Mutations in a minibinder directed at bacterial acyl carrier protein

The target was a bacterial acyl carrier protein, with the sequence: MNTIEKVKEIIAEQLGLEVAEVTAEARVTDDLGADSLDMVELVMELEEVFGLKIAEEEMEHISTVQDVVNYIEGEAHATSLYYWDWLGYSSWSRQGRRLV

The starting design was a 79-residue minibinder: SPLARMEPRELERALLDFAQRVADENPPPEAERRFVRLYWDVLKETEKRRRAMVVRVFRKVHKPLMRELARRARAAAAQ

Backbone model:
Amino acid sequence: MNTIEKVKEIIAEQLGLEVAEVTAEARVTDDLGADSLDMVELVMELEEVFGLKIAEEEMEHISTVQDVVNYIEGEAHATSLYYWDWLGYSSWSRQGRRLV
Amino acid sequence: SPLARMEPRELERALLDFAQRVADENPPPEAERRFVRLYWDVLKETEKRRRAMVVRVFRKVHKPLMRELARRARAAAAQ
Repeated sequence: MNTIEKVKEIIAEQLGLEVAEVTAEARVTDDLGADSLDMVELVMELEEVFGLKIAEEEMEHISTVQDVVNYIEGEAHATSLYYWDWLGYSSWSRQGRRLV
Repeated sequence: SPLARMEPRELERALLDFAQRVADENPPPEAERRFVRLYWDVLKETEKRRRAMVVRVFRKVHKPLMRELARRARAAAAQ
């Protein structure tokens, strides 16, 4: 099952919706009716299912179902060598040297 | 946190006290964020068998808190 299908199932179950109602473009709060506590519960379930750590501050940047998917796929990519190298470059640029 | 292990009535009283304090000390958006942060922190420490009770008590307190924050936000905008 791919990421978007898994995310749609989780959202549908948490909010008591049919999976078909949970489209990629739907806004989790405005269209699907999640309140602020629903968002906490959703994020905690996503962390468990996908093995991620999501800071509370990141919840403010989530609007649509696609935003959730993009975050999850970005974090999966970010645990790759590319993300680690990018972080090292940013720190190196700020501190004036590369840390590899 | 002691909240993660409290009995339901004690937890409700503690959350009502917290909700009143954050509403009084903070603008409505910040008060909401602080309540949500507490929920996050408490749920992270709560044993799975207690989670349903904790969720129920938090939601019982959250509903009137959000109504009060909405009233305060409208009052602030009217100034």

All structures and binding outcomes described here were computed rather than measured.

1. Modeling suggested that, upon Y39F+W40F+K44R, the binder gained affinity relative to the starting design, and this variant became the incumbent, the best design so far. In the binder's second helix, Phe39 gave up the tyrosine's hydrogen bond to target Glu41 but still lay against Leu37, Val40 and Glu41. Phe40 kept the tryptophan's contacts with target Val40 and Val43 and met Met44 in place of Met59. Arg44 preserved the lysine's salt bridge to target Glu47, adding contact with Met44 and a hydrogen bond to the Ile54 backbone, although it approached the like-charged Lys53. Phenyl rings plausibly suited this largely hydrophobic patch, and arginine offers more hydrogen-bond donors than lysine, but no single mutation could be credited.

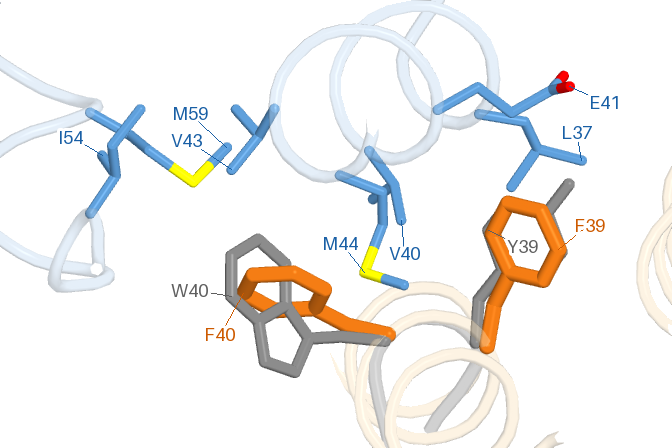
W40F and Y39F are shown with target Leu37, Val40, Glu41, Val43, Met44, Ile54 and Met59, with old side chains in gray, new ones in orange and target residues in blue. Dashes in these pictures mark polar contacts in a single prediction; the text goes by what most predictions agree on, which may be fewer bonds.

2. The binder bearing V36W+L43W+R51W was predicted to engage the target far less tightly than the incumbent. Binder Val36 had rested against target Ser36, Leu43 against Met44, and Arg51, in the third helix, had paired with Glu48. The variant could not be placed reliably on the target. Three bulky indoles may have crowded the interface, and one also removed a complementary charge.

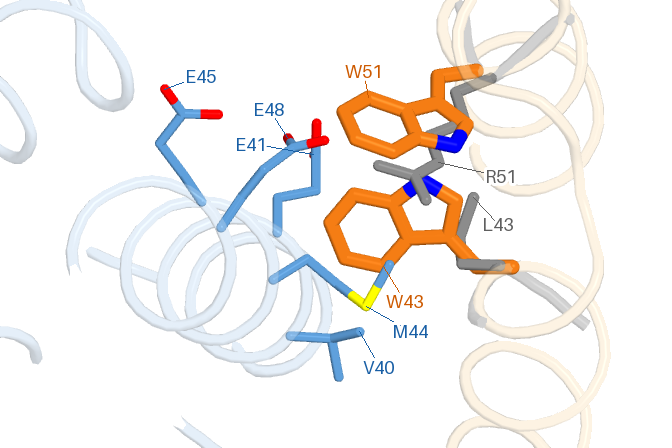
L43W and R51W are overlaid on the incumbent's pose, with target Val40, Glu41, Met44, Glu45 and Glu48.

3. Following V36M+L43A+K48G, the binder was expected to bind much less tightly, and its position on the target was uncertain. Methionine lengthened the side chain facing target Ser36, alanine removed most of the one covering Met44, and glycine eliminated binder Lys48's salt bridge to Glu48. Glycine also tends to destabilize helices. Any of these changes could have contributed.

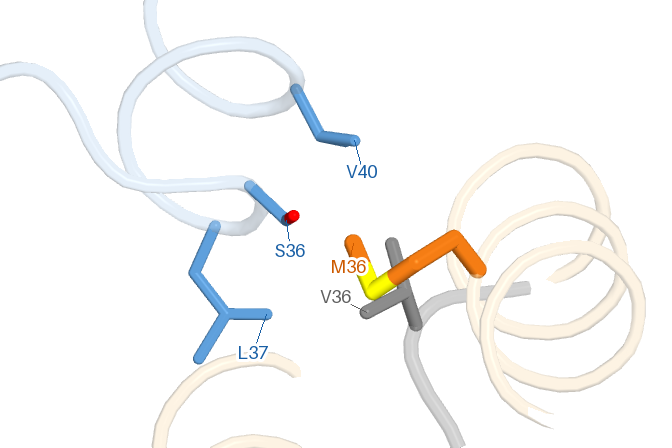
V36M is shown with target Ser36, Leu37 and Val40.

4. The sequence containing V36M+F39Y+R51V bound the target far more loosely in the prediction, again without a dependable binding geometry. Tyrosine had already fitted against target Leu37, Val40 and Glu41 in the starting design, so its return seemed a less likely cause than the longer side chain beside target Ser36 or the loss of binder Arg51's pairing with Glu48.

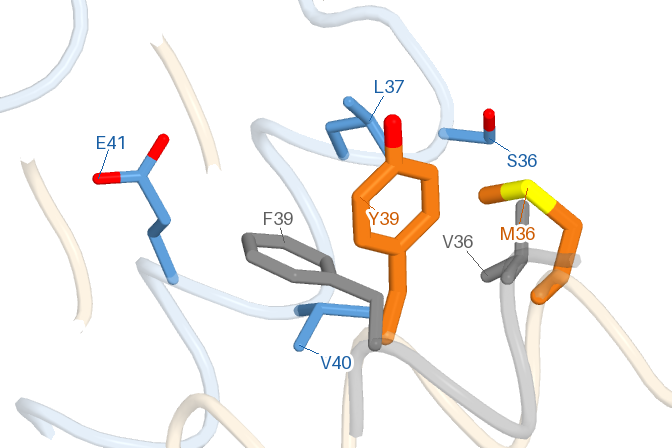
F39Y and V36M are overlaid on the incumbent's pose, with target Ser36, Leu37, Val40 and Glu41.

5. The binder with V55F was predicted to bind much less avidly than the incumbent. Like the valine, Phe55 in the third helix lay against target Glu41, but binder Phe39 lost its own contact with that glutamate. The ring was probably too large for the space the two binder residues shared.

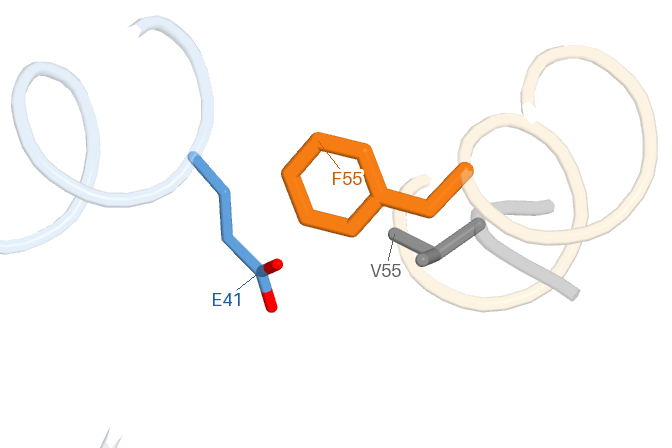
V55F is shown with target Glu41.

6. Modeling suggested that, upon V55I, the binder roughly retained its affinity, and the incumbent stayed. Binder Ile55 touched target Glu41 as valine had, without displacing other contacts. The site apparently accepted one extra carbon on a branched aliphatic side chain, though not an aromatic ring.

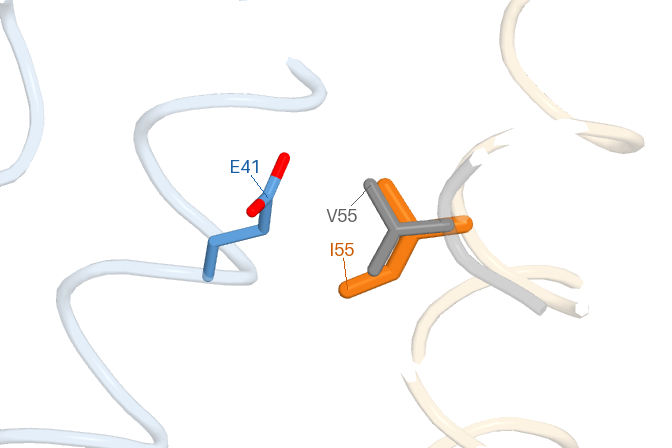
V55I is shown with target Glu41.

7. The binder bearing Q20R+P27G+A73R was computed to engage the target about as tightly as the incumbent, which was retained. These positions, in the binder's first helix, the following loop and the third helix, made no lasting target contact before or after mutation. The salt bridge between binder Arg51 and target Glu48 disappeared at no evident cost, suggesting that it was dispensable.

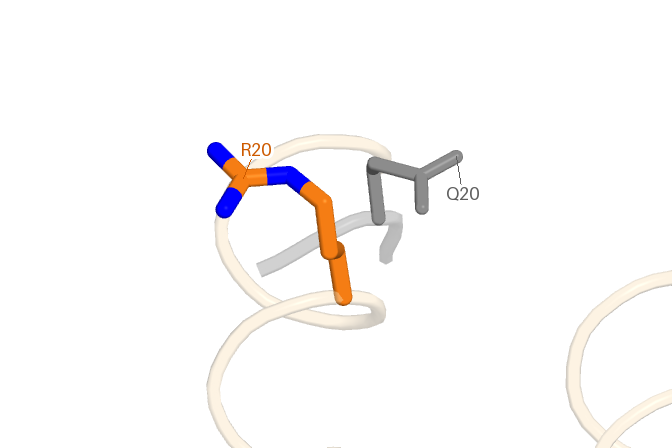
Q20R is shown, with no target residue close enough to draw.

8. Following D41R, the binder was predicted to bind more tightly, and the variant became the new incumbent. Asp41, in the binder's second helix, had made no persistent target contact, and Arg41 only grazed target Glu56. Meanwhile, binder Arg37 moved its salt bridge from Glu56 to Glu60. So marginal a new contact hardly explained the gain. More likely, exchanging a negative charge for a positive one suited this acidic part of the target.

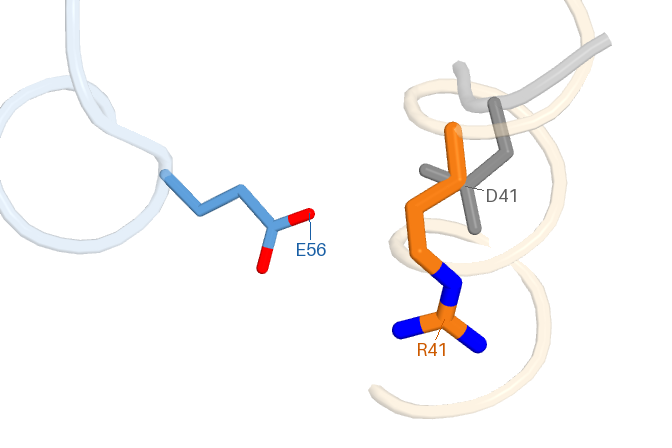
D41R is shown with target Glu56.

9. The sequence containing R41L+R59L+H62Q was modeled as binding far more loosely, with no trustworthy placement on the target. It removed the charge near target Glu56 and replaced binder His62, which had leaned on Leu37. It also removed Arg59, in the binder's third helix, which had contacted target Leu37 and formed salt bridges with Asp35, Asp38 and Glu41. Leucine cannot compensate such an acidic cluster, making R59L a plausible but unproven cause.

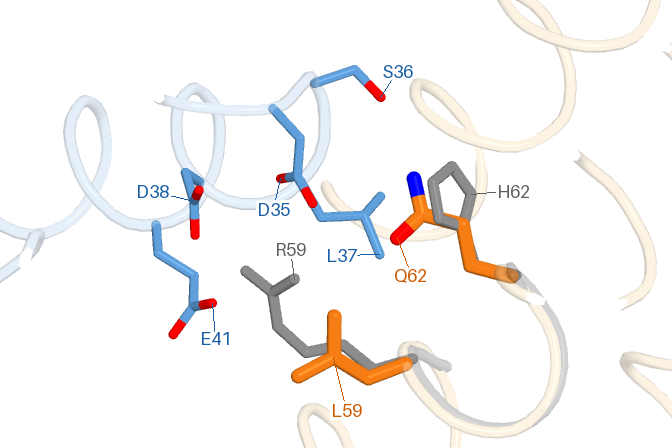
R59L and H62Q are overlaid on the incumbent's pose, with target Asp35, Ser36, Leu37, Asp38 and Glu41.

10. The binder with A23V was expected to bind about as avidly as the incumbent, and the mutation was not kept. Neither side chain at this first-helix position engaged the target consistently, so the added hydrophobic bulk presumably had nothing to bind.

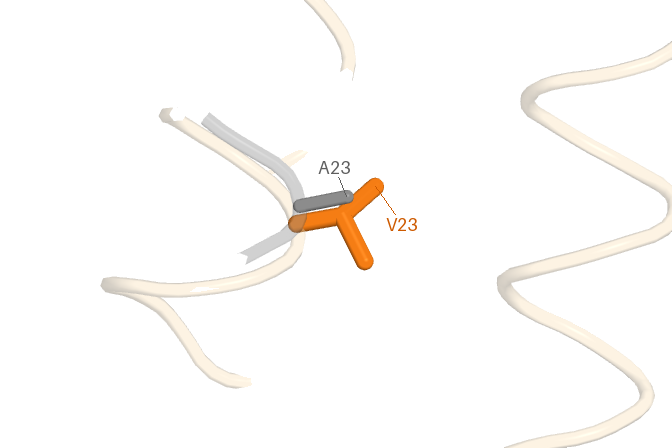
A23V is shown, with no target residue within drawing range.

11. Modeling suggested that, upon H62L, the binder lost much of its affinity. Binder His62 had rested against target Leu37, whereas Leu62 held no stable contact. Distant interactions also vanished: binder Arg37 with target Glu60, Phe40 with Met44, and Arg44 with the Ile54 backbone. The flat, polar imidazole may have helped seat the whole binder in a way that leucine did not reproduce.

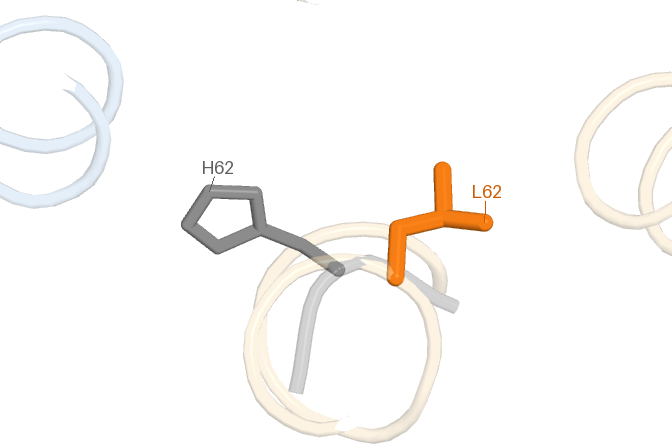
H62L is shown with the earlier binder overlaid on the new pose, and no target residue is near enough to draw.

12. The binder bearing R44Y was predicted to engage the target far less tightly than the incumbent. Binder Tyr44 touched and hydrogen-bonded to target Lys53, but forfeited the arginine's salt bridge to Glu47, backbone hydrogen bond to Ile54 and contact with Met44. These interactions, suited to a long cationic side chain, appeared to matter more than relieving any repulsion from Lys53.

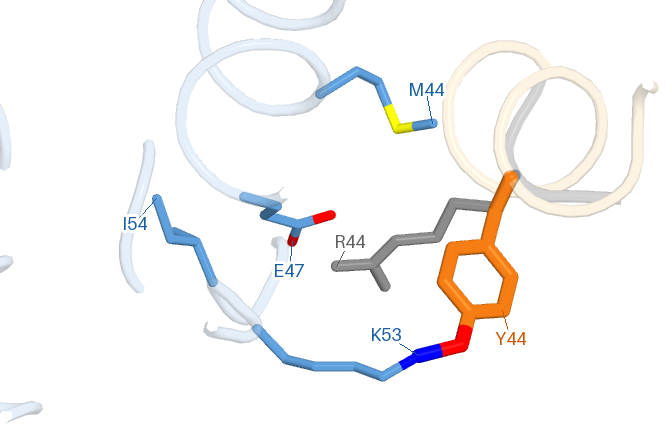
R44Y is shown with target Met44, Glu47, Lys53 and Ile54.

13. Following R13A+V55I+P64R, the binder was expected to bind about as tightly as the incumbent, which remained in place. Binder Ile55 again preserved the contact with target Glu41, while positions 13 and 64, in the first and third helices, stayed out of regular contact. The result agreed with the earlier tolerance of isoleucine.

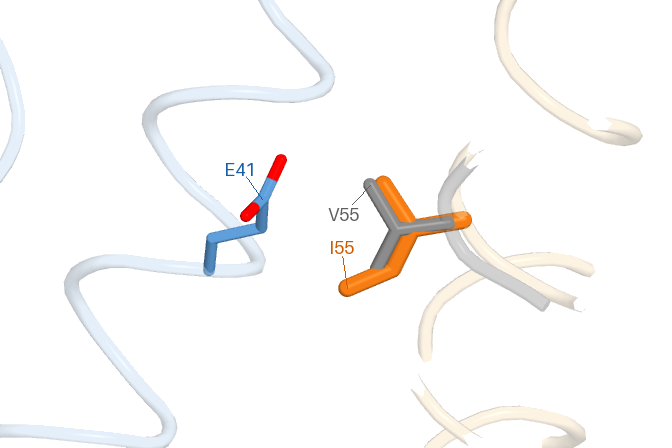
V55I is shown with target Glu41.

14. The sequence containing N26Y bound with essentially unchanged tightness in the model and was not adopted. Neither asparagine nor tyrosine at this binder loop position contacted the target consistently. Binder Arg37 gained a contact with target Glu56, with no apparent benefit.

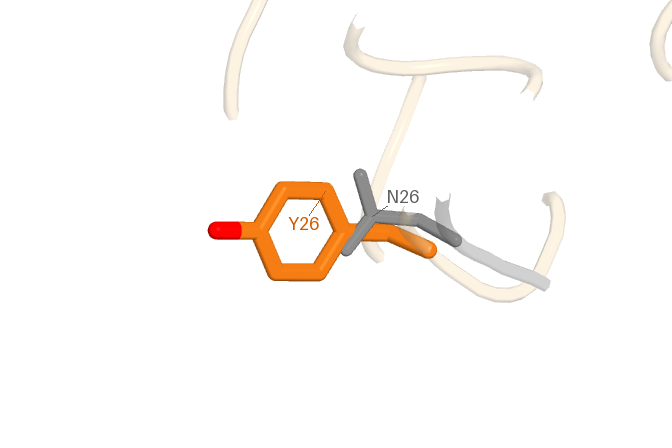
N26Y is shown, with no target residue close enough to include.

15. The binder with R37K+R59H+H62L was predicted to bind much less avidly than the incumbent. Binder Lys37 touched target Glu56 but lacked the arginine's salt bridge to Glu60. His59 kept contact with target Leu37 and hydrogen-bonded to Glu41, but the shorter, mostly neutral side chain lost the salt bridges to Asp35, Asp38 and Glu41. This time Leu62 did reach target Leu37, as did binder Met66, and binder Lys63 paired with Asp35. These contacts evidently did not compensate. Since H62L alone had been strongly unfavorable, the cost of the arginine mutations remained unresolved.

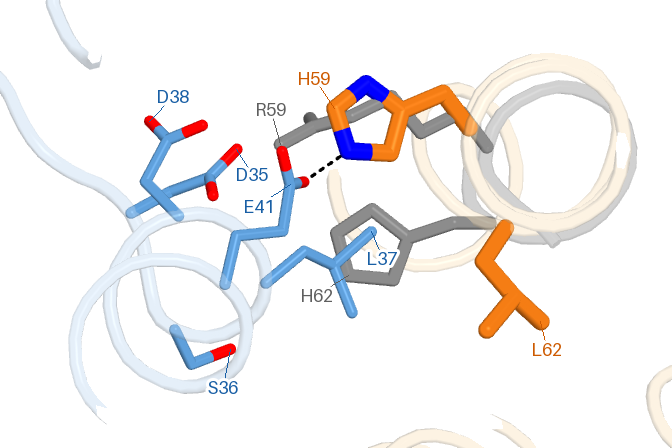
R59H and H62L are shown with target Asp35, Ser36, Leu37, Asp38 and Glu41.

16. Modeling suggested that, upon Q20R, the binder's affinity stayed about the same, and the incumbent was kept. Binder position 20 made no sustained target contact as either glutamine or arginine. The contrast with D41R implied that added positive charge did not help everywhere, even against an acidic target.

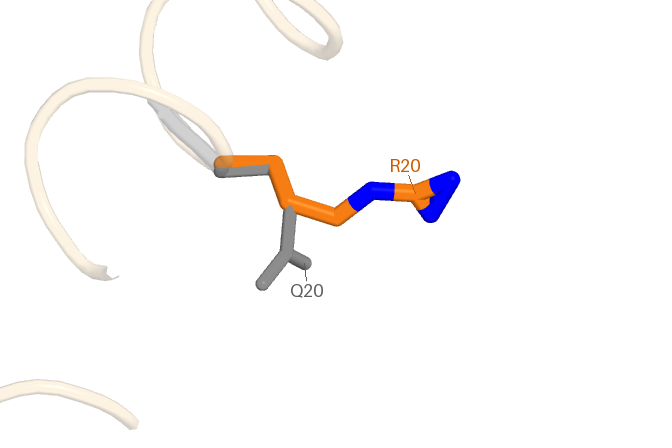
Q20R is shown, with no target residue near enough to appear.

17. The binder bearing L43I was computed to engage the target less tightly than the incumbent. Binder Ile43 still met target Met44, but Arg37 shifted its salt bridge from Glu60 back to Glu56. Isoleucine branches closer to the backbone than leucine and may have altered how the second helix sat, although the contacts did not establish a cause.

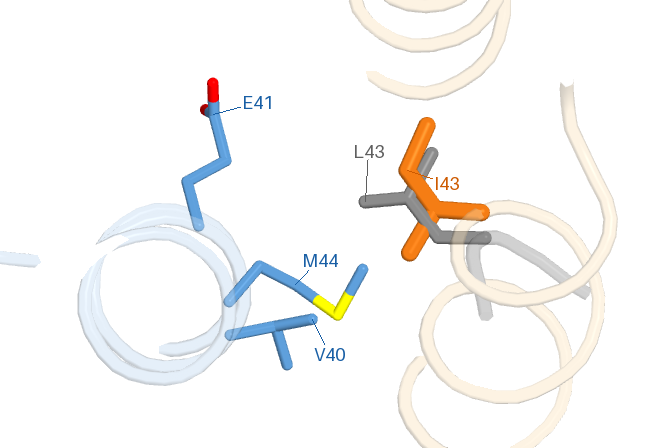
L43I is shown with target Val40, Glu41 and Met44.

18. Following V36L, the binder was predicted to bind far less tightly. In the incumbent, binder Val36 only brushed target Ser36, Leu37 and Val40. Leu36 sat more firmly against Ser36, while binder Arg37 lost its salt bridge to Glu60. The site probably had little room beyond a valine, consistent with the poor predictions for variants carrying tryptophan or methionine there.

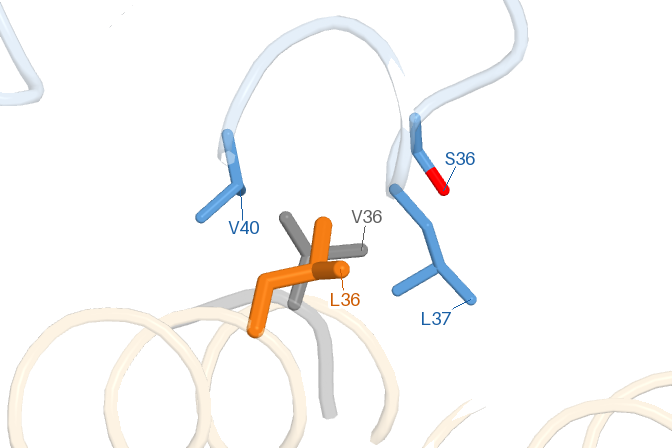
V36L is shown with target Ser36, Leu37 and Val40.

19. The sequence containing R37F+F39H+R59E was predicted to bind far more loosely, and no reliable complex emerged. Binder Phe37 could not form a salt bridge with target Glu60, His39 brought polarity to the position facing Leu37 and Val40, and Glu59 put a negative charge where arginine had paired with Asp35, Asp38 and Glu41. Repulsion was likely, but the individual effects could not be separated.

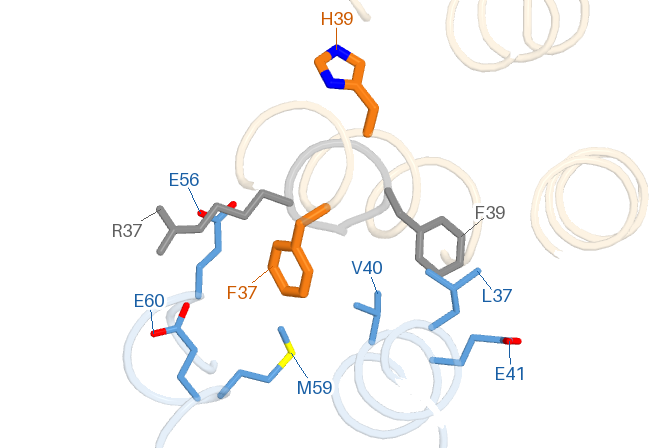
R37F and F39H are overlaid on the incumbent's pose, with target Leu37, Val40, Glu41, Glu56, Met59 and Glu60.

The best design overall was the incumbent from trial 8, carrying Y39F+W40F+D41R+K44R. It had a confidently modeled interface and was predicted to bind far better than the starting design.

Its sequence was: SPLARMEPRELERALLDFAQRVADENPPPEAERRFVRLFFRVLRETEKRRRAMVVRVFRKVHKPLMRELARRARAAAAQ

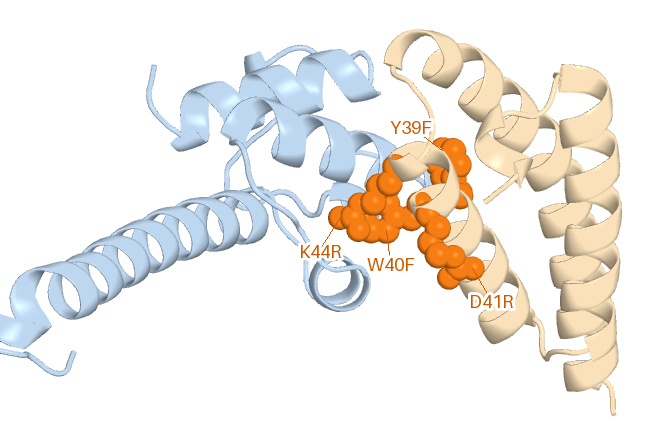
The final complex is shown with the target in pale blue, the binder in pale orange and side chains that differ from the start as orange spheres.

Taken together, the predictions favored a closely fitted hydrophobic center flanked by positive charges. In the binder's second helix, Phe39 covered target Leu37, Val40 and Glu41, Phe40 lay against Val40, Val43, Met44, Glu56 and Met59, and Leu43 met Met44. Around this center, binder Arg44 engaged target Glu47 and the Ile54 backbone, Arg37 paired with Glu60, Lys48 with Glu48, and Arg59 with Asp35, Asp38 and Glu41, while Glu32 hydrogen-bonded to Ser36. Single mutations supported arginine over aspartate at binder position 41, arginine over tyrosine at 44, leucine over isoleucine at 43 and histidine over leucine at 62, beside target Leu37. The case for the phenylalanines, Arg37, Lys48 and Arg59 rested on contacts and combined mutations.

The predictions also favored compact side chains at two binder positions: valine at 36, and valine or isoleucine at 55. They argued against added bulk at these sites and against removing the positive charges that faced the target's acidic residues, with the apparent exception of Arg51, whose salt bridge could be lost. The mutations tried away from the interface offered no predicted gain.